Designing a minibinder against an Actinomycetes acyl-CoA thioester hydrolase

The target is an acyl-CoA thioester hydrolase from Actinomycetes, possibly just one domain of it: MAGMTSPARSTSRERTTRWTAPVRYAETDQQGVVFNAHYLTYCDEALAAFCIERGLGAFAEDVMLKSSTLTWAAGVRHGDRVDVDASCERVGRTSLLMRFVISVEGAICCEVDTTYVYAPDGEPMEVPHAARAVLV

The starting minibinder is: MKKFEKEVEAIAQRFGPKATALFEKSSGNTTVFVFPPETKGKPKYFVVQFTNDPNNKTLTVTFVDEKELKKILKQ

Computed backbone of the complex, before any changes:
Amino acid sequence: MAGMTSPARSTSRERTTRWTAPVRYAETDQQGVVFNAHYLTYCDEALAAFCIERGLGAFAEDVMLKSSTLTWAAGVRHGDRVDVDASCERVGRTSLLMRFVISVEGAICCEVDTTYVYAPDGEPMEVPHAARAVLV
Amino acid sequence: MKKFEKEVEAIAQRFGPKATALFEKSSGNTTVFVFPPETKGKPKYFVVQFTNDPNNKTLTVTFVDEKELKKILKQ
Repeated sequence: MAGMTSPARSTSRERTTRWTAPVRYAETDQQGVVFNAHYLTYCDEALAAFCIERGLGAFAEDVMLKSSTLTWAAGVRHGDRVDVDASCERVGRTSLLMRFVISVEGAICCEVDTTYVYAPDGEPMEVPHAARAVLV
Repeated sequence: MKKFEKEVEAIAQRFGPKATALFEKSSGNTTVFVFPPETKGKPKYFVVQFTNDPNNKTLTVTFVDEKELKKILKQ
């Protein structure tokens, strides 16, 4: 497990967290290509990693999927290692827009834009100031 | 049957209600699947939309209220 990175620098890379995992056979169809539902699962893992690195683990548990759009260029297959680069593009009053870029060995396979709503007790609530300060 | 049905089933089991789709509607390269609303809170429909354009393949999942659903279905 890689440790926490050095204190964040003011660059676009500082706003990105990478989550990496091997593609397991159970995640693929008969042709060995990953089902799209699993891309969404990869994104949820990457969101968790993104938030944990910023001290926002509890916040991450309280966001709910509102909408997600996947645009893919290539399939990901069993035997690949996926890298998911997560970044927060915008924070609204009760929501946040996350971007996930899914790649294999540097080649982009799928780009995902996901809107989450902060709803710790099931109803939309204003994103806490402390979270807003570090998400973007 | 259609290549999207297996994908939609997997998506609904993971992210949507544990129910079968109410219906599907296809127009051009786009297919929309609509699922029953959740019983908790205000009704929200889980909608899965595929666009299988050779130059642009997308999948969208979203939770929408009835007004938004009507707009989607009038496309």

Every structure and every effect on binding here is computed, not measured.

Introducing F15Y and L59I into the binder leaves its predicted affinity about unchanged. On the first helix, Y15 keeps the phenylalanine's contact with target L40 and adds hydrogen bonds to target D44 and the T41 backbone. On the fourth strand, I59 still pairs with the target's L70 backbone, but its side chain trades L70 and W72 for N36. A gain and a loss may be cancelling.

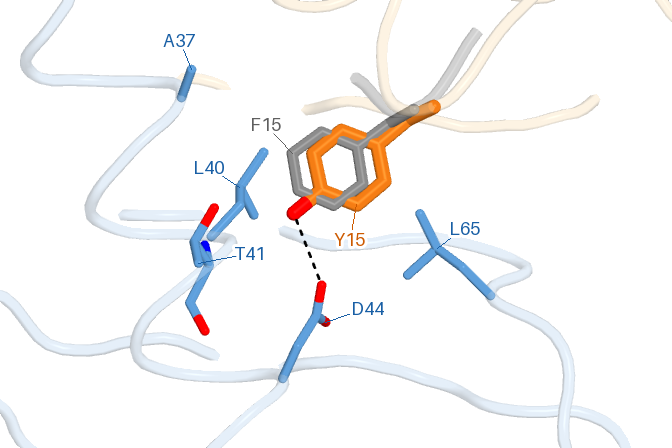
F15Y near target L40, T41 and D44, with the old side chain gray, the new one orange and target residues blue. These views use one predicted model apiece and draw its polar contacts as dashes; the discussion ignores those that don't recur across predictions.

The thing to know about E7Y with T60N is that the pair leaves the modelled interaction much as it was. On the first helix, Y7 still lies against target F35 but gives up the glutamate's contacts with N36. On the fourth strand, N60 keeps a hydrogen bond to target T69 and adds one to the S68 backbone.

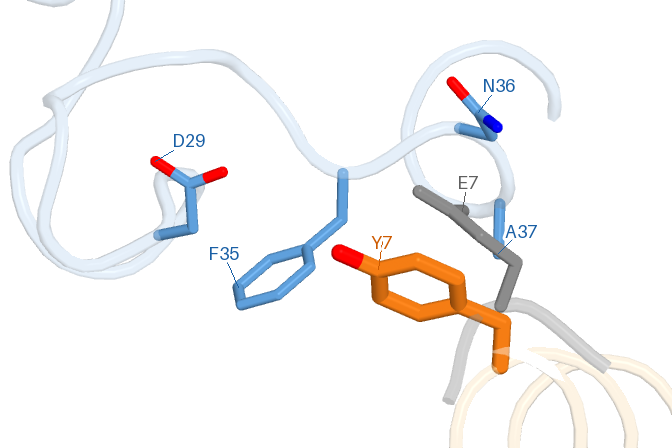
E7Y with target F35, N36 and A37.

Relative to the best design so far, still the starting one, V64I weakens the predicted association. Valine and isoleucine at this fourth-strand position both only graze target K66, so the contacts don't explain the drop.

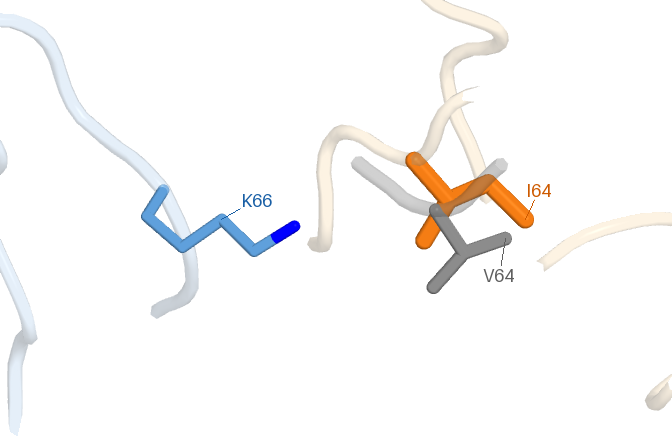
V64I beside target K66.

F15S appears inconsequential for predicted binding. The small serine hardly reaches target L40 and L65, and binder V61 also loses its contact with L40. Evidently this design does not depend much on the phenylalanine ring.

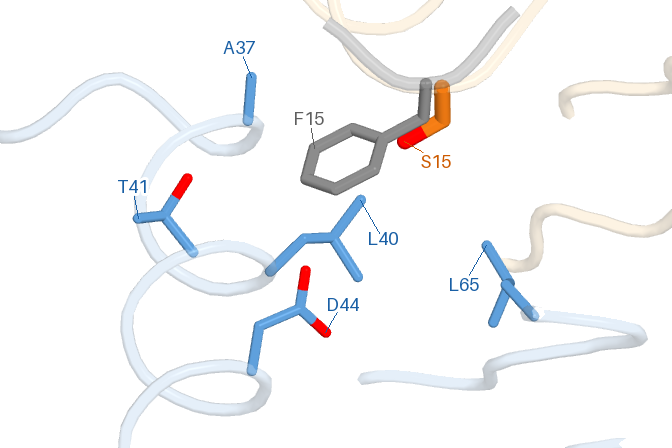
F15S with target L40, D44 and L65.

The computed verdict on the candidate with L59D and E68Q is strongly detrimental, and no reliable complex emerges. Binder L59 had rested against target L70 and W72 while pairing with the L70 backbone, and E68, on the second helix, had formed a salt bridge with target K66. Putting a charge against those hydrophobic residues is the likelier culprit, though the replacements are not tested separately.

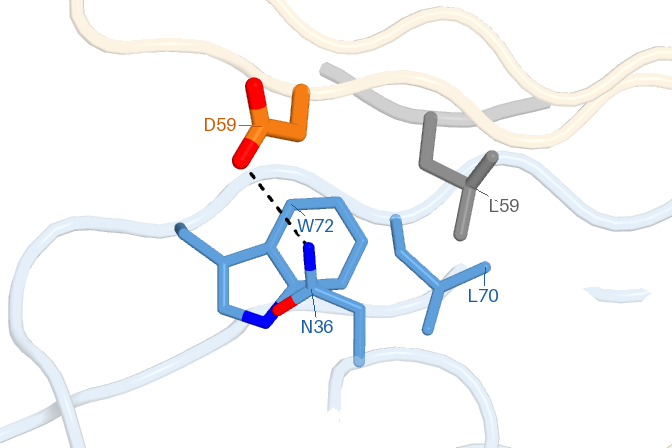
L59D with target N36, L70 and W72.

If you make F15E in this binder, predicted binding stays put. The glutamate swaps contact with target L40 for L65 and sits near the like-charged D44. Meanwhile binder R14 picks up L40 and a salt bridge to D44, which may offset the repulsion.

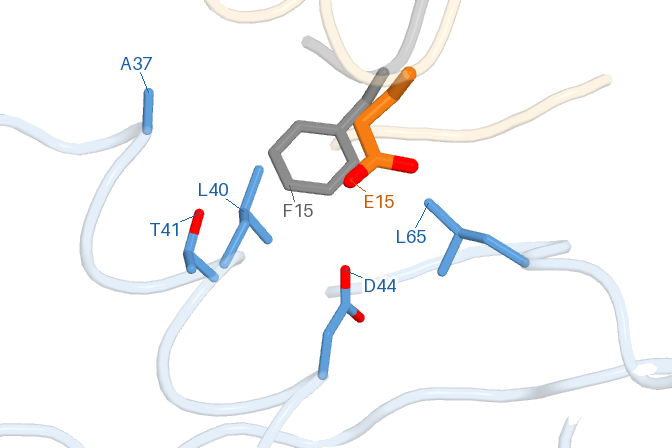
F15E with target L40, D44 and L65.

Introducing R14Y leaves the expected affinity essentially unchanged. The tyrosine, on the first helix, leans on target T41 as the arginine did but makes no hydrogen bond to it, so that bond seems dispensable here.

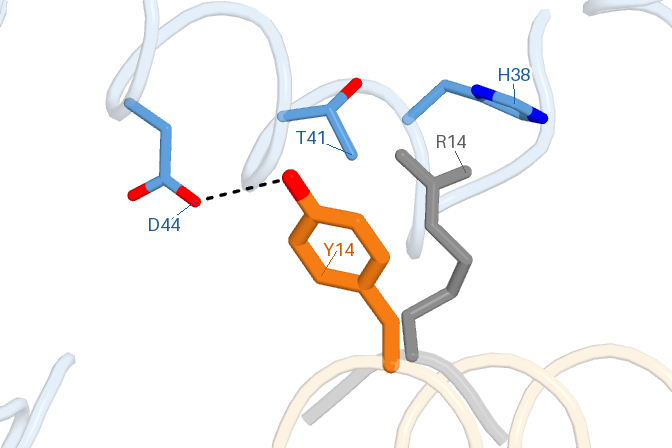
R14Y with target H38, T41 and D44.

The thing to know about K3R with V8A is that the pair strengthens the predicted interaction. Neither first-helix position holds a steady contact with the target before or after, so the contacts offer no explanation. Alanine favors helices more than valine does and might help the helix settle, but neither replacement can be credited alone. Both carry forward into the new best design so far.

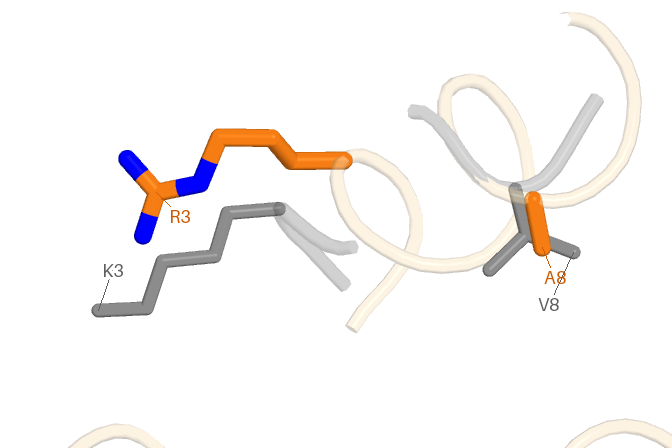
K3R and V8A, with no target residue near enough to be drawn.

Relative to that design, E7D does little to the modelled association. The shorter acid stays against target N36, hydrogen bonding to its side chain where the glutamate used its backbone.

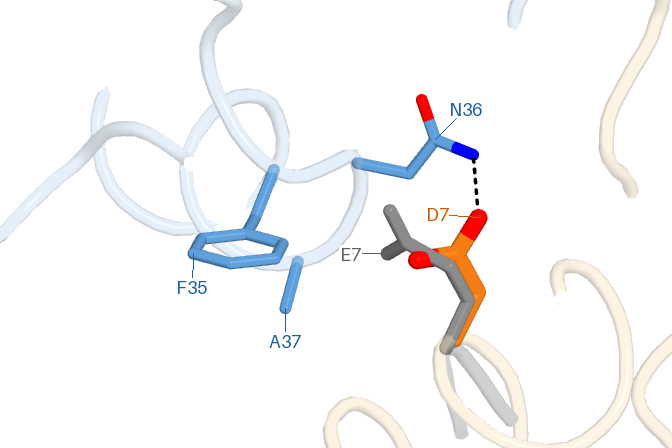
E7D with target F35, N36 and A37.

I11E with E68D appears severely detrimental to predicted binding, with no trustworthy placement of the binder. I11, on the first helix, had sat against target A37, and E68 had paired with target K66. Burying a carboxylate against a small nonpolar residue is plausibly costly, although the shortened acid at 68 could contribute.

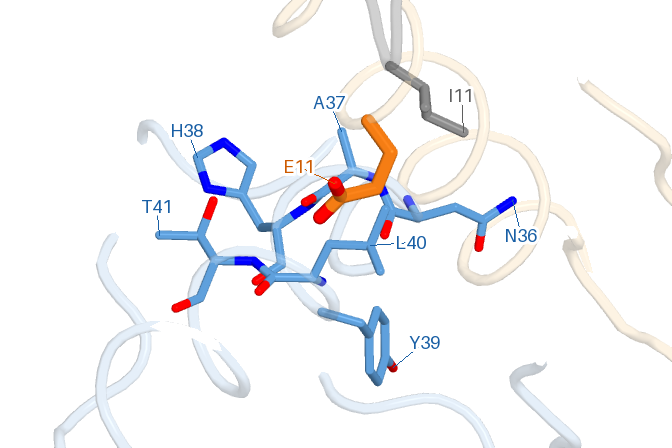
I11E laid onto the earlier design's pose, near target N36, A37 and L40.

The computed verdict on R14N with N56Q is inconsequential. N14 loses the arginine's hydrogen bonds to target H38 and T41 and has no lasting contact. On the fourth strand, Q56 settles against target T71, which the shorter asparagine only brushed, and binder K57 gains a hydrogen bond to target N36. These gains may make up for the loss.

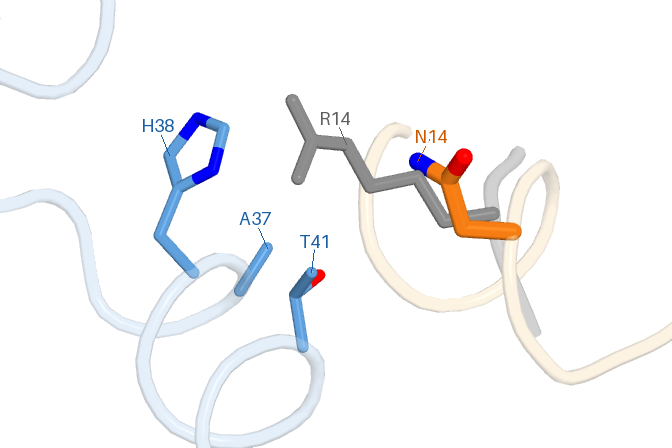
R14N with target A37, H38 and T41.

If you make T62N, expected binding holds steady. The fourth-strand threonine lay against target S67, while the asparagine only skims K66 and S67. Binder F15 and F63 gain contacts with target L65 and K66, respectively. The salt bridge from binder E68 to K66 disappears, which suggests it is not essential.

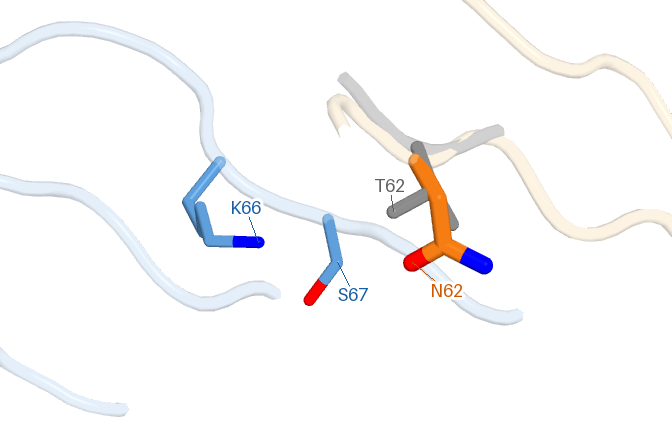
T62N with target K66 and S67.

Introducing E7D and F50L leaves predicted affinity about where it was. D7 hydrogen bonds to both the backbone and side chain of target N36. Position 50, on the third strand, only brushes N36 with either residue, so there seems little to lose there.

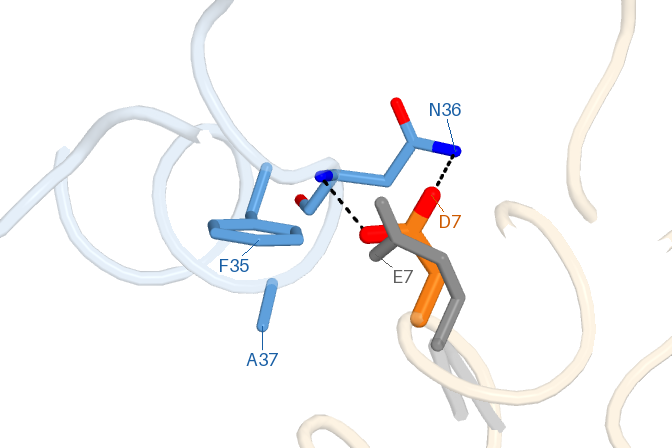
E7D beside target F35, N36 and A37.

The thing to know about F15Y alone is that it strengthens the modelled interaction. Where phenylalanine lay only on target L40, tyrosine lies against L40, D44 and L65 and hydrogen bonds to D44 and the L40 backbone. A ring tipped with a hydroxyl suits this mix of greasy and acidic residues. Binder I11 also reaches L40, R14 forms a salt bridge with D44, and K57 bonds to target N36, while the E68 salt bridge is among the contacts lost.

F15Y joins K3R and V8A in the best design so far. Its earlier neutral showing could reflect either the accompanying L59I or the absence of those two replacements.

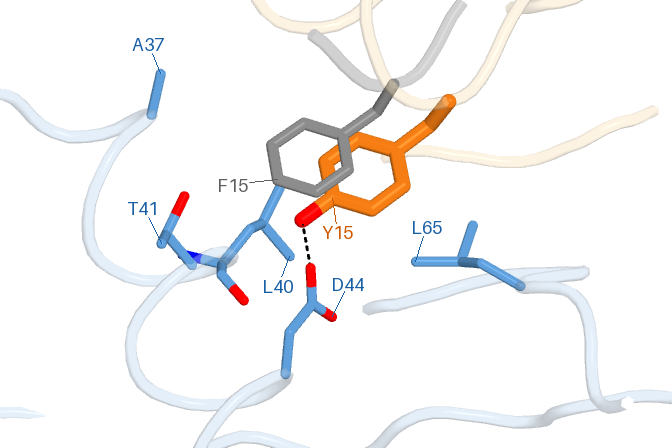
F15Y with target L40, D44 and L65.

Relative to this updated design, K57L weakens the predicted association. The fourth-strand leucine keeps the backbone pairing and side-chain contact with target W72 but cannot make the lysine's hydrogen bond to N36. The salt bridge from binder R14 to target D44 also goes, so the cost may extend beyond one position.

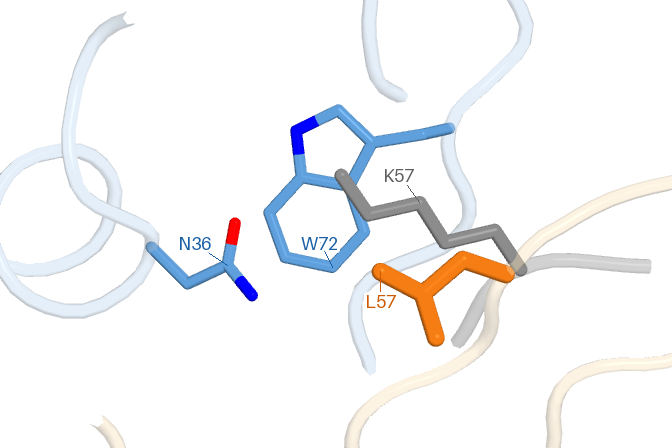
K57L with target N36 and W72.

E7D with R14Y appears detrimental to computed binding. D7 holds on to target N36 but loses the glutamate's reach to F35 and the A37 backbone, and Y14 gives up the salt bridge to target D44 for glancing contact. Each replacement was tolerated in an earlier design. Perhaps the longer charged side chains matter more once Y15 is present, or the two losses add up.

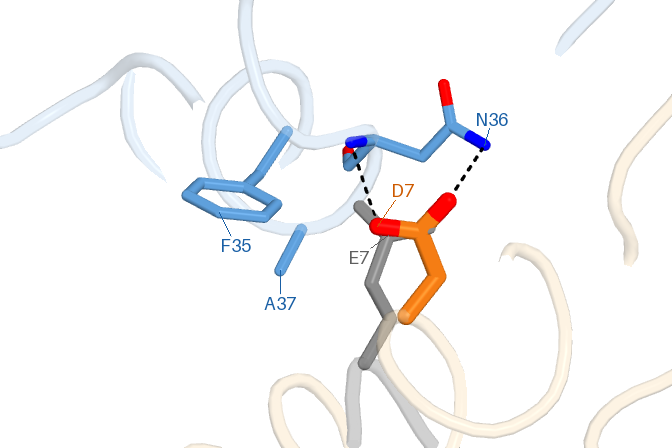
E7D near target F35, N36 and A37.

The predicted verdict on I11F with Y15S is heavily detrimental. F11 still touches target A37 and L40 and adds N36, while S15 loses the tyrosine's hydrogen bonds and nearly all its packing. Binder K57, L59 and V61 lose contacts too. Serine was tolerated in place of phenylalanine, so the drop may combine the loss of tyrosine's advantage with a bulky F11 disturbing the fit.

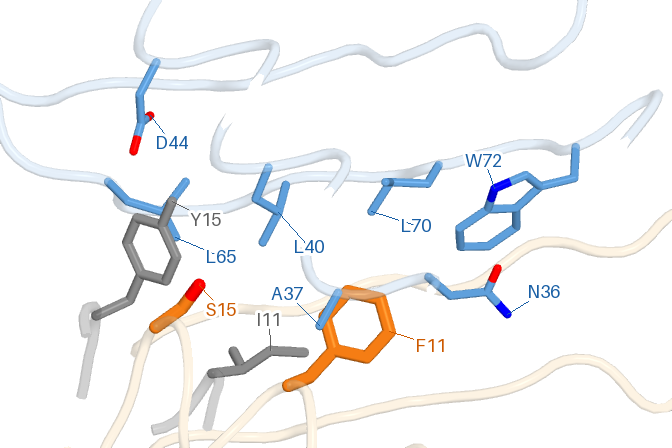
I11F and Y15S with target N36, A37, L40, D44 and L65.

The best design overall carries K3R, V8A and F15Y, and it is predicted to bind far better than the starting one, with a confidently modelled interface: MKRFEKEAEAIAQRYGPKATALFEKSSGNTTVFVFPPETKGKPKYFVVQFTNDPNNKTLTVTFVDEKELKKILKQ

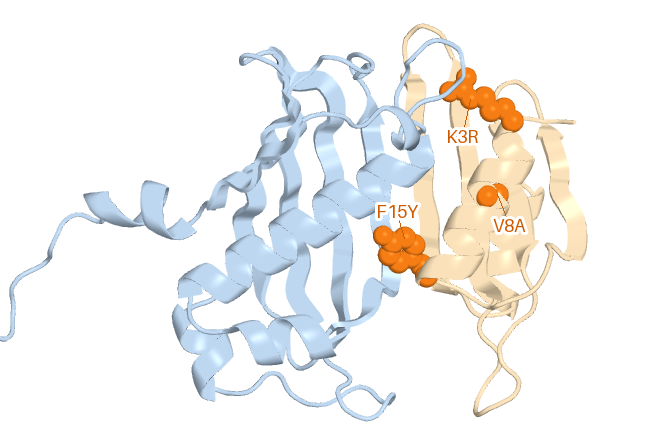
The final complex, with the target pale blue, the binder pale orange and side chains that differ from the start as orange spheres.

The predictions favor a binder that pairs a strand with the target's strand and lays a helix against the target's helix. Binder K57, L59, V61 and F63 make backbone hydrogen bonds to target W72, L70, S68 and K66, respectively. Along that strand, keep a hydrophobic residue such as leucine at 59 to cover target L70 and W72, and lysine at 57 to reach N36.

On the helix, the favored residues are an aliphatic isoleucine at 11 against target A37 and L40, and tyrosine at 15 to combine packing with a hydrogen bond to target D44. With that tyrosine present, keep glutamate at 7 for target F35, N36 and A37, and arginine at 14 for D44. Retain R3 and A8 together, even though neither holds a steady target contact.

The predictions argue against acids at binder positions 11 and 59 and against combining I11F with Y15S, though all of that evidence comes from paired replacements. K57L, V64I and the combination of E7D with R14Y are also disfavored. Binder positions 50, 56, 60 and 62 look more forgiving, and the salt bridge to target K66 appears optional.